# Substitutions in a nanobody designed against TonB

The target was protein TonB from *Aureibacter tunicatorum*, possibly a single domain of it.

Target sequence: MMILLGLNATFSFAQNGEKAKRKYKIRDNEKVYFRPDERPTYKDGRKAYFSELSRSLNYPIKARRFGIDGRVLVEVLLDEHGNIYGTEILEGPGYGLNEEAERVVLKIKGWLPAKENNEPVKSSIIIPVIFYLRK

Starting nanobody, numbered sequentially along the chain: QVQLVESGGGLVQAGGSLRLSCAASGFTISNLRVAWYRQAPGKEREWVAAIYSSSGFIRYADSVKGRFTISRDNAKNTVYLQMNSLKPEDTAVYYCNVRGIGSSGVRVDYWGQGTQVTVSA

Backbone model:
């Protein structure tokens, strides 16, 4: 599942023998794992999550009026209990789409936390939210 | 034109209070992460507090927890840092940081110019 991989395009690289695969970033003085040993999971499974996401989305009036489609990338911060404690928009077309994507992502509860060395940890994931007018 | 302006700094005696403001113009900050940082002379900039997007989740550095309060007024497009029980160690230039979306649709960091807070013994 590509969404739960977080910013998994992050490269490991070497600089004359200095090489590290990053598993976390420091955010607000805390480790937040984007590549934990065990990724966070939705309690009812991936299919149920995206079904609920799709069902909950409203197409913003401005975006519909101007014919704006697009993908919003929402970074979601999860605590050691699977509760969302922050979101950030990484990319989005605007026209209300960014705000609507964030609203729905925040509404949906039921994440199970990531684990690192078998301990629950704070983590981040990226959820793509797709808006498409022509079906 | 996108702009962040901090205000409310000044000179205050230890034990006193100040309220810092970070006012945004040219974009809406109500759904964005806003953070306060500070930098004392000769020291590295350090994170102080953050308020996350529409969730309203709030985080504080241990050194200010219980004394400082971050809040948001969406009607004024402004974030505040209420600083109580100030100590000389709180003396620093305080900066507002907002992570927004630029005209290209990609995340951009915005920083204010900073406001000086000086706490005298």
């Amino acid at each position: 599942m590509m969404i739960l991989l977080g910013l998994n395009a992050t490269f490991s690289f070497a600089q004359n023998g200095e090489k590290a695969k990053r598993k976390y970033k420091i955010r607000d003085n805390e480790k937040v794992y984007f590549r934990p040993d065990e990724r966070p999971t939705y309690k009812d499974g991936r299919k149920a999550y995206f079904s609920e996401l799709s069902r909950s989305l409203n197409y913003p009036i401005k975006a519909r009026r101007f014919g704006i489609d697009g993908r919003v990338l929402v970074e979601v911060l999860l605590d050691e209990h699977g509760n969302i404690y922050g979101t950030e928009i990484l990319e989005g077309p605007g026209y209300g789409l960014n705000e609507e994507a964030e609203r729905v992502v925040l509404k949906i509860k039921g994440w199970l936390p990531a684990k690192e060395n078998n301990e629950p940890v704070k983590s981040s994931i990226i959820i793509p939210v797709i808006f498409y007018l022509r079906k | 034109q996108v702009q962040l302006v901090e205000s409310g700094g000044g000179l205050v005696q230890a034990g006193g209070s100040l309220r810092l403001s970070c006012a945004a113009s040219g974009f809406t900050i109500s759904n964005l992460r806003v953070a306060w940082y500070r930098q004392a002379p000769g020291k590295e900039r350090e994170w102080v507090a953050a308020i996350y997007s529409s969730s309203g989740f709030i985080r504080y550095a241990d050194s200010v927890k219980g004394r400082f309060t971050i809040s948001r007024d969406n009607a004024k497009n402004t974030v505040y840092l209420q600083m109580n029980s100030l100590k000389p160690e709180d003396t620093a230039v305080y900066y507002c940081n907002v992570r927004g979306i630029g005209s290209s649709g990609v995340r951009v960091d915005y920083w204010g110019q900073g406001t000086q807070v000086t706490v005298s013994a």

All structures and binding changes below were computed from predicted interfaces, not measured.

## 1. S55T

The S55T mutant was predicted to bind far more tightly than the starting design. In CDR2, Ser55 had only grazed target Tyr85, whereas threonine rested against that strand residue and hydrogen-bonded to its backbone. The added methyl group plausibly improved the fit while orienting the hydroxyl. Binder Tyr52 also gained contact with target Glu88. This mutant became the incumbent, the best design so far and the basis for further substitutions.

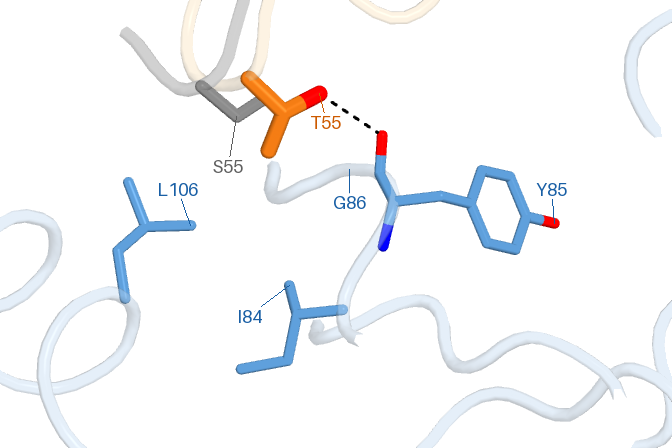
S55T near target Tyr85, Gly86 and Leu106, with the old side chain gray, the new one orange and target residues blue. The close-ups each come from a single predicted structure, whose polar contacts are dashed; the description keeps to bonds found in a majority of the models.

## 2. Y52D

Y52D brought a large predicted loss and was dropped. Tyr52 in CDR2 had hydrogen-bonded to target Asp28 and lain against Leu77, Gly86 and Glu88. With aspartate, the complex could not be modelled reliably. Removing the broad ring and placing a negative charge near target carboxylates probably both hurt.

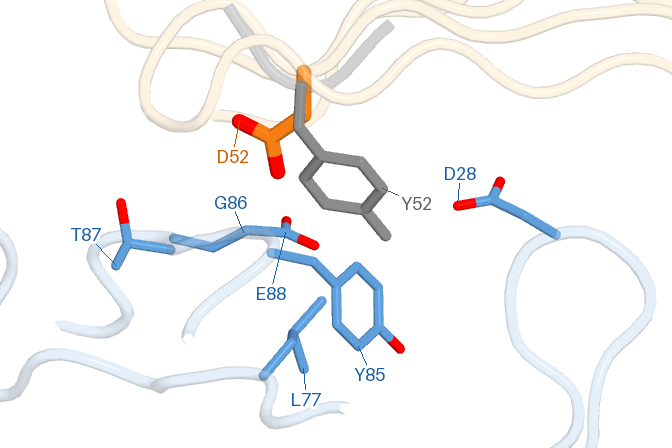
Y52D laid onto the earlier design's pose, with target Asp28, Leu77, Gly86 and Glu88.

## 3. T55S and I101G

Together, T55S and I101G were predicted to be strongly deleterious, so the incumbent stayed. The pair removed the threonine that engaged target Tyr85 and the CDR3 side chain that met target Ile89, and no dependable binding arrangement emerged. Since the starting design had formed an interface with Ser55, losing Ile101 probably contributed.

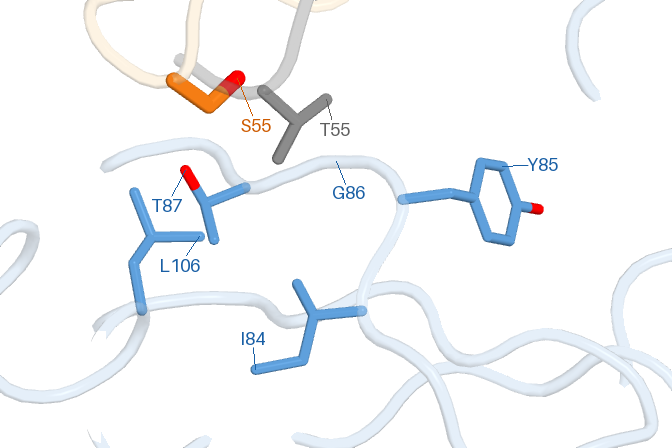
T55S beside target Ile84, Tyr85 and Gly86.

## 4. A50K

The A50K mutant underperformed badly in silico and was discarded. Ala50 in CDR2 had scarcely reached target Asp28, while lysine formed a salt bridge with it, as did binder Arg59. However, binder Arg33 lost its salt bridge to that aspartate and Trp47 its hydrogen bond. Binder Thr55 gained contact with target Leu106 but lost its bond to the Tyr85 backbone. The lysine seemed to displace established partners, showing how a new salt bridge can cost more than it supplies.

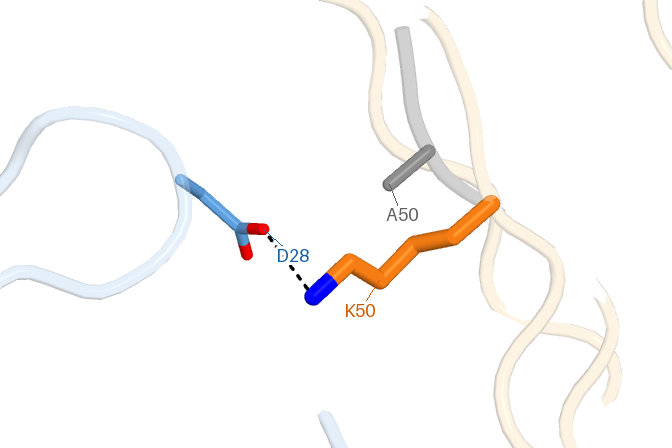
A50K with target Asp28.

## 5. Y52R and R107L

Combining Y52R with R107L gave a large predicted loss, and neither was kept. Besides the Tyr52 ring, the binder gave up Arg107 in CDR3, which had formed salt bridges with target Glu75 and Glu88 and lain along Leu90, backbone bonded to backbone. Leucine could not replace those charge pairs. The mutant's placement was uncertain, and the loss could not be assigned to either substitution alone.

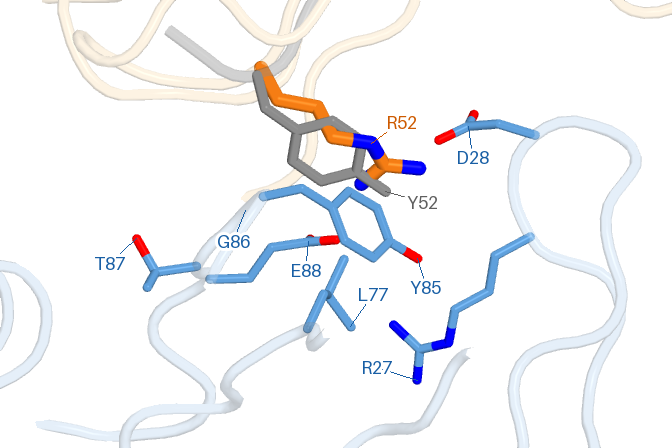
Y52R laid onto the earlier design's pose, near target Arg27, Asp28, Leu77 and Glu88.

## 6. S54L and T55S

The mutant carrying S54L and T55S was predicted to bind much more weakly and was set aside. In CDR2, Ser54 had hydrogen-bonded to target Thr87, including its backbone, and Thr55 to the Tyr85 backbone. The replacements instead leaned on the target helix, Leu54 against Glu102 and Ser55 against Leu106, while binder Arg59 met target Tyr85. These contacts apparently did not compensate, although reversing the first substitution could itself explain much of the loss.

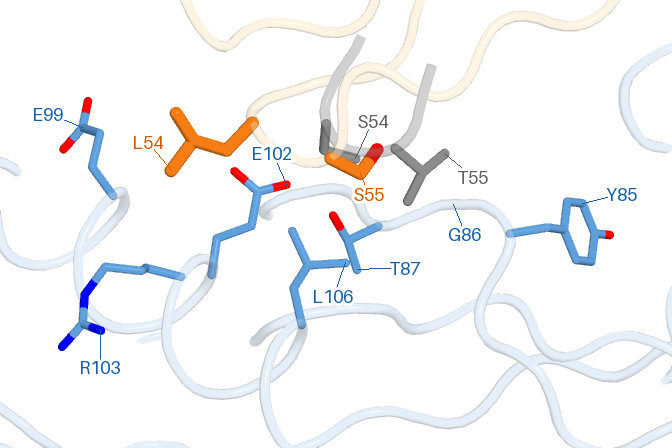
S54L and T55S near target Tyr85, Thr87, Glu102 and Leu106.

## 7. R33N

R33N was predicted to be highly deleterious, leaving the incumbent in place. From CDR1, Arg33 had formed a salt bridge with target Asp28 and touched Glu88. The asparagine mutant had no reliable docked structure, suggesting that a short, neutral amide lacked the reach or charge for this acidic patch.

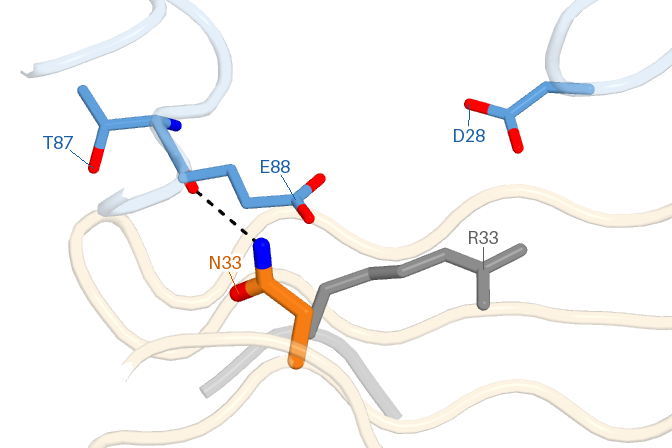
R33N with target Asp28, Thr87 and Glu88.

## 8. R99F

For R99F the result was a large predicted loss, and arginine was retained. Arg99 in CDR3 had paired with target Glu88 despite lying near the like-charged target Arg27. Phenylalanine removed attraction and repulsion alike, and the model could not settle on a complex. The salt bridge was probably worth more than the repulsion cost.

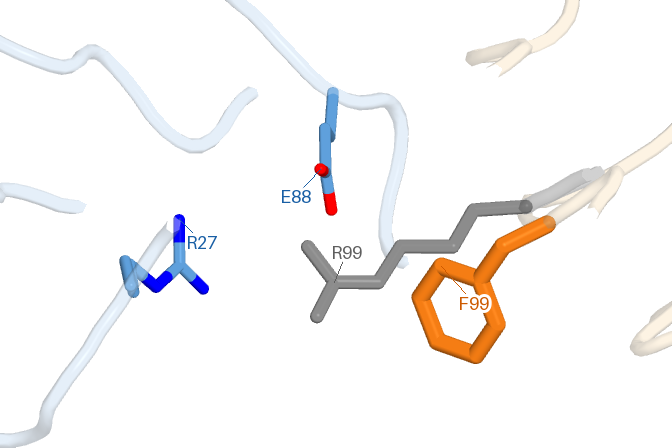
R99F with target Arg27 and Glu88.

## 9. Y52L

The Y52L mutant greatly underperformed the incumbent in silico and was not pursued. Leucine offered neither the hydroxyl that had reached target Asp28 nor the flat ring that had covered Leu77 and Gly86, and no convincing interface was predicted. Because leucine is uncharged, the earlier loss with aspartate probably reflected more than repulsion.

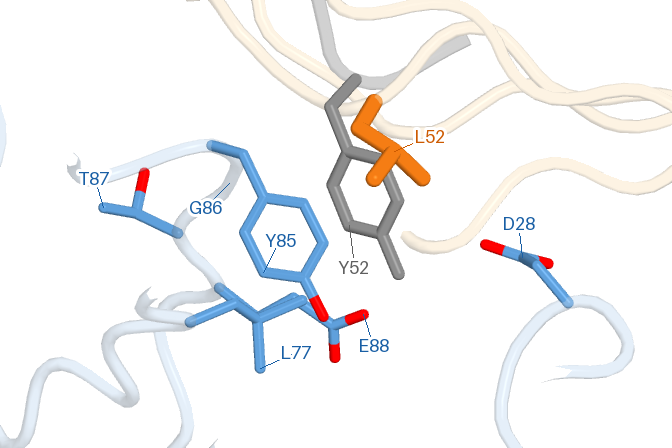
Y52L near target Asp28, Leu77, Gly86 and Glu88.

## 10. R107E

With R107E, the nanobody was predicted to bind far more weakly, so the incumbent stood. The substitution put a negative charge where arginine had bridged target Glu75 and Glu88. The resulting complex was too uncertain to read, but exchanging attraction for repulsion was a likely cause.

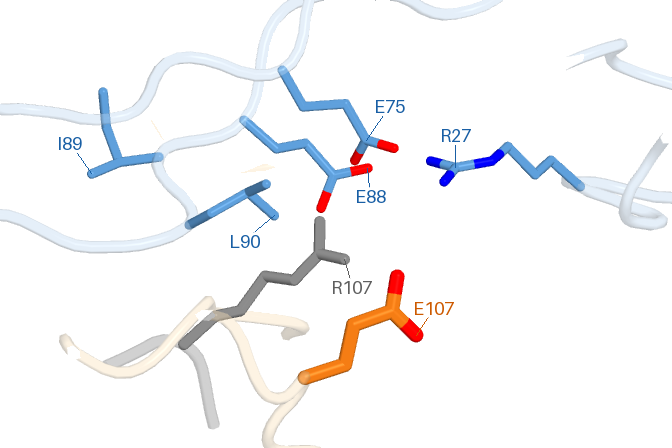
R107E laid onto the earlier design's pose, with target Glu75, Glu88 and Leu90.

## 11. R33D

R33D produced a steep predicted loss and was rejected. Aspartate could not reproduce the salt bridge to target Asp28 and would be expected to repel it. As with asparagine, no trustworthy complex emerged, pointing to a need for the long, positive side chain.

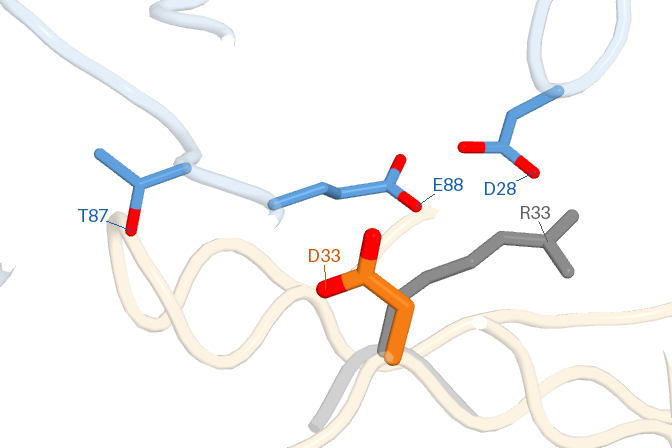
R33D laid onto the earlier design's pose, with target Asp28 and Glu88.

## 12. I29F

I29F was predicted to be beneficial, and this mutant became the incumbent. Neither isoleucine nor phenylalanine at this CDR1 position touched the target consistently. Elsewhere, binder Asp62 gained a hydrogen bond to target Asn29, and binder Ile101 reached target Glu91. The ring may have altered loop packing, but no direct contact explained the gain.

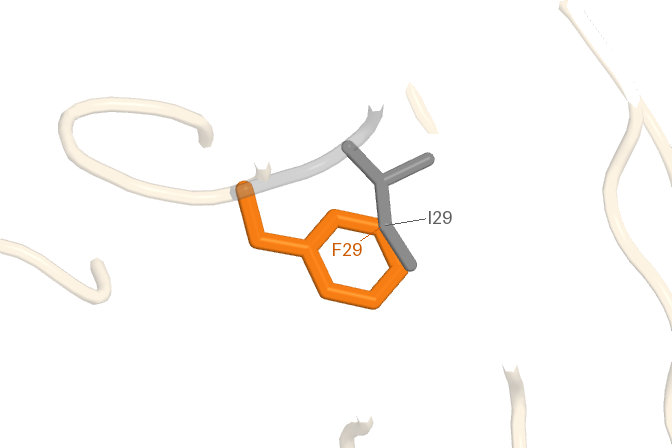
I29F, with no target residue close enough to be drawn.

## 13. F57E

The F57E mutant was predicted to bind much more weakly and went no further. Phe57 in CDR2 had nestled against target Tyr85 and Lys122. Glutamate might in principle pair with that lysine, yet the binder could no longer be placed reliably. The site appeared to prefer a nonpolar ring to a complementary charge.

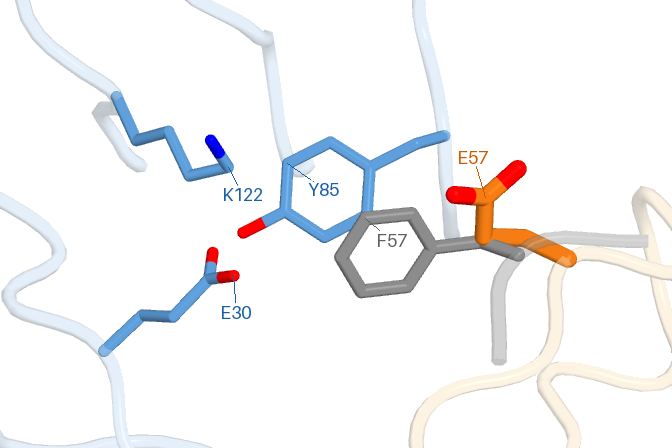
F57E near target Glu30, Tyr85 and Lys122.

## 14. I101L

I101L was predicted to be neutral, so Ile101 remained. Isoleucine had contacted target Ile89 and Glu91, and leucine extended this to Leu90 and Gly92. Either aliphatic shape seemed to suit the strand, and touching more residues brought no predicted advantage.

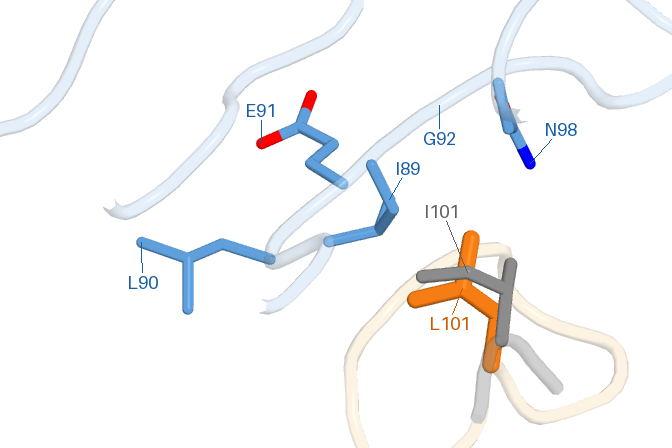
I101L alongside target Ile89, Leu90, Glu91 and Gly92.

## 15. I101Y

The I101Y mutant underperformed by a wide margin in silico, and the incumbent was unchanged. No well-defined complex was obtained with tyrosine. Its rigid ring may have been too bulky for the space beside target Ile89 and Glu91, which had accepted both isoleucine and leucine.

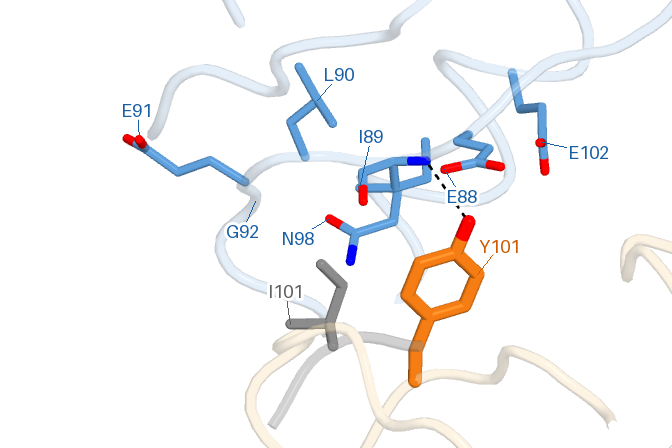
I101Y near target Ile89, Leu90, Glu91 and Gly92.

## 16. G105R

G105R was predicted to be strongly deleterious and was not carried forward. Arginine preserved this CDR3 position's backbone hydrogen bond to target Gly92 and added contact with Pro93. Meanwhile binder Phe57 lost contact with target Lys122, and binder Arg59 moved away from that like charge. These shifts did not clearly explain the loss; the loop may have needed backbone angles that glycine adopts more easily.

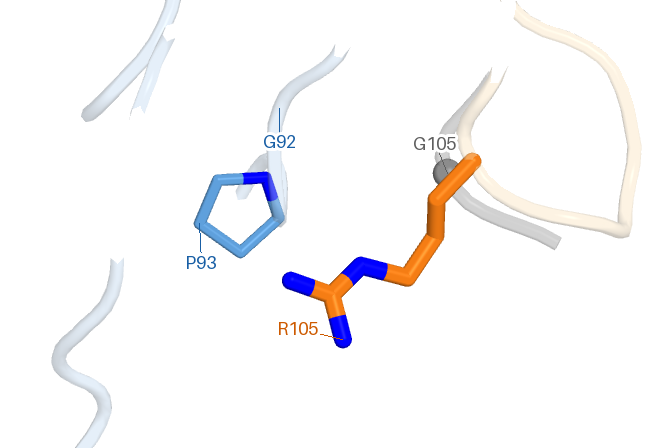
G105R with target Gly92 and Pro93.

## 17. I101F

I101F resulted in a large predicted loss, so isoleucine was kept. Phenylalanine still met target Ile89 but exchanged Glu91 for Leu90. Further away, binder Ala50 lost contact with target Asp28, and binder Tyr52 lost its hydrogen bond and packing with target Glu88. Together with the tyrosine result, this suggested that an aromatic ring here disturbed the binder's seating.

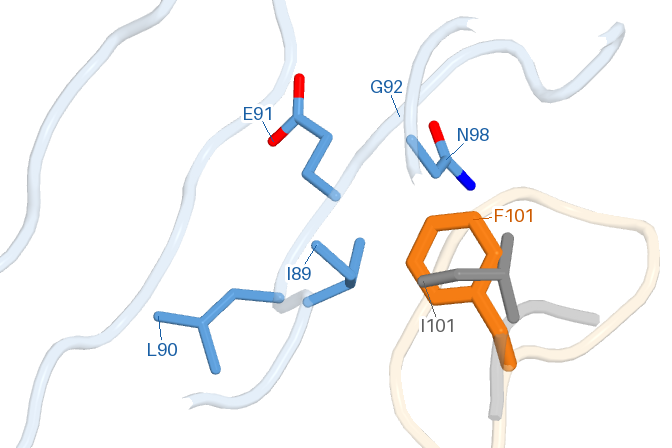
I101F beside target Ile89, Leu90 and Glu91.

## 18. S30Y and S54G

The mutant with S30Y and S54G outperformed the incumbent in silico and replaced it. Ser30 in CDR1 had made no lasting target contact, whereas tyrosine lay across Glu99, Glu102 and Arg103 of the target helix and hydrogen-bonded to Glu102 through its own backbone. Ser54, by now only brushing target Leu106, gave way to a glycine with no steady contact.

Binder Thr28 also gained a hydrogen bond to target Glu99, and Phe29 reached target Ile89. In exchange, binder Tyr52 lost its bond to target Asp28 and its packing against Glu88, while Ile101 left target Glu91. Broader coverage of the helix plausibly drove the gain, but neither substitution was tested alone.

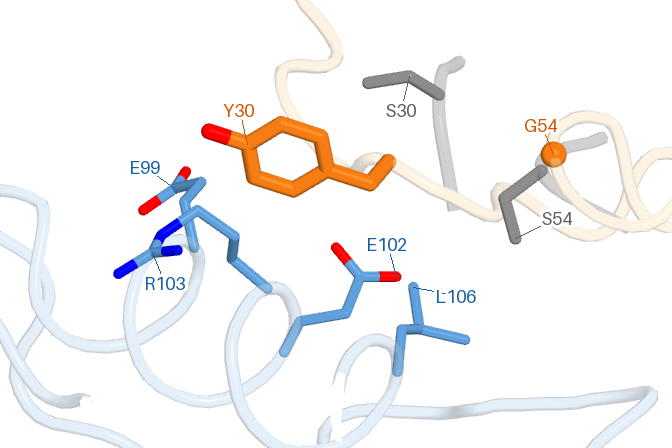
S30Y and S54G with target Glu99, Glu102, Arg103 and Leu106.

## The final design

The best design overall carried I29F, S30Y, S54G and S55T. It had a confidently modelled interface and was predicted to bind far more tightly than the starting nanobody.

Final sequence: QVQLVESGGGLVQAGGSLRLSCAASGFTFYNLRVAWYRQAPGKEREWVAAIYSGTGFIRYADSVKGRFTISRDNAKNTVYLQMNSLKPEDTAVYYCNVRGIGSSGVRVDYWGQGTQVTVSA

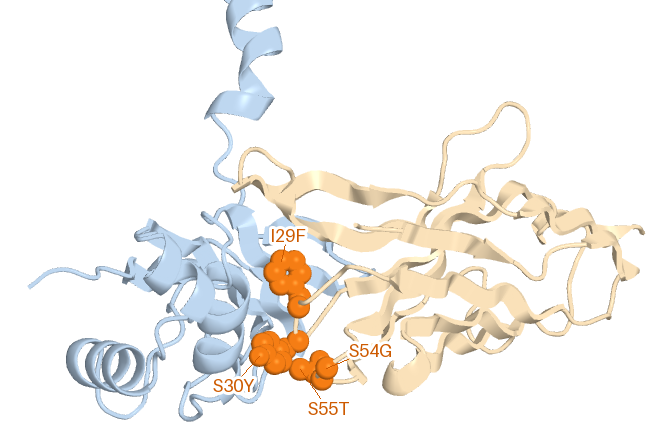
The final complex, with the target pale blue, the binder pale orange and side chains that differ from the start as orange spheres.

## What this target wants from a binder

The predictions favored long, positive side chains facing the target's acidic residues: binder Arg33 against Asp28, Arg99 against Glu88, and Arg107 against Glu75 and Glu88. Around target Tyr85, they favored aromatic rings at binder positions 52 and 57 and a threonine at 55 that could bond to the strand backbone.

In CDR3, the preference was for isoleucine or leucine at 101 against target Ile89, and for glycine at 105 beside target Gly92. In CDR1, Phe29 was favored, as was Tyr30 against the target helix, though the latter only in combination with Gly54.

The predictions argued against removing or reversing the charges of those arginines, giving up the rings at 52 and 57, placing an aromatic at 101 or arginine at 105, and crowding target Asp28 with a lysine at 50. New contacts were favored only when the existing interface stayed largely intact.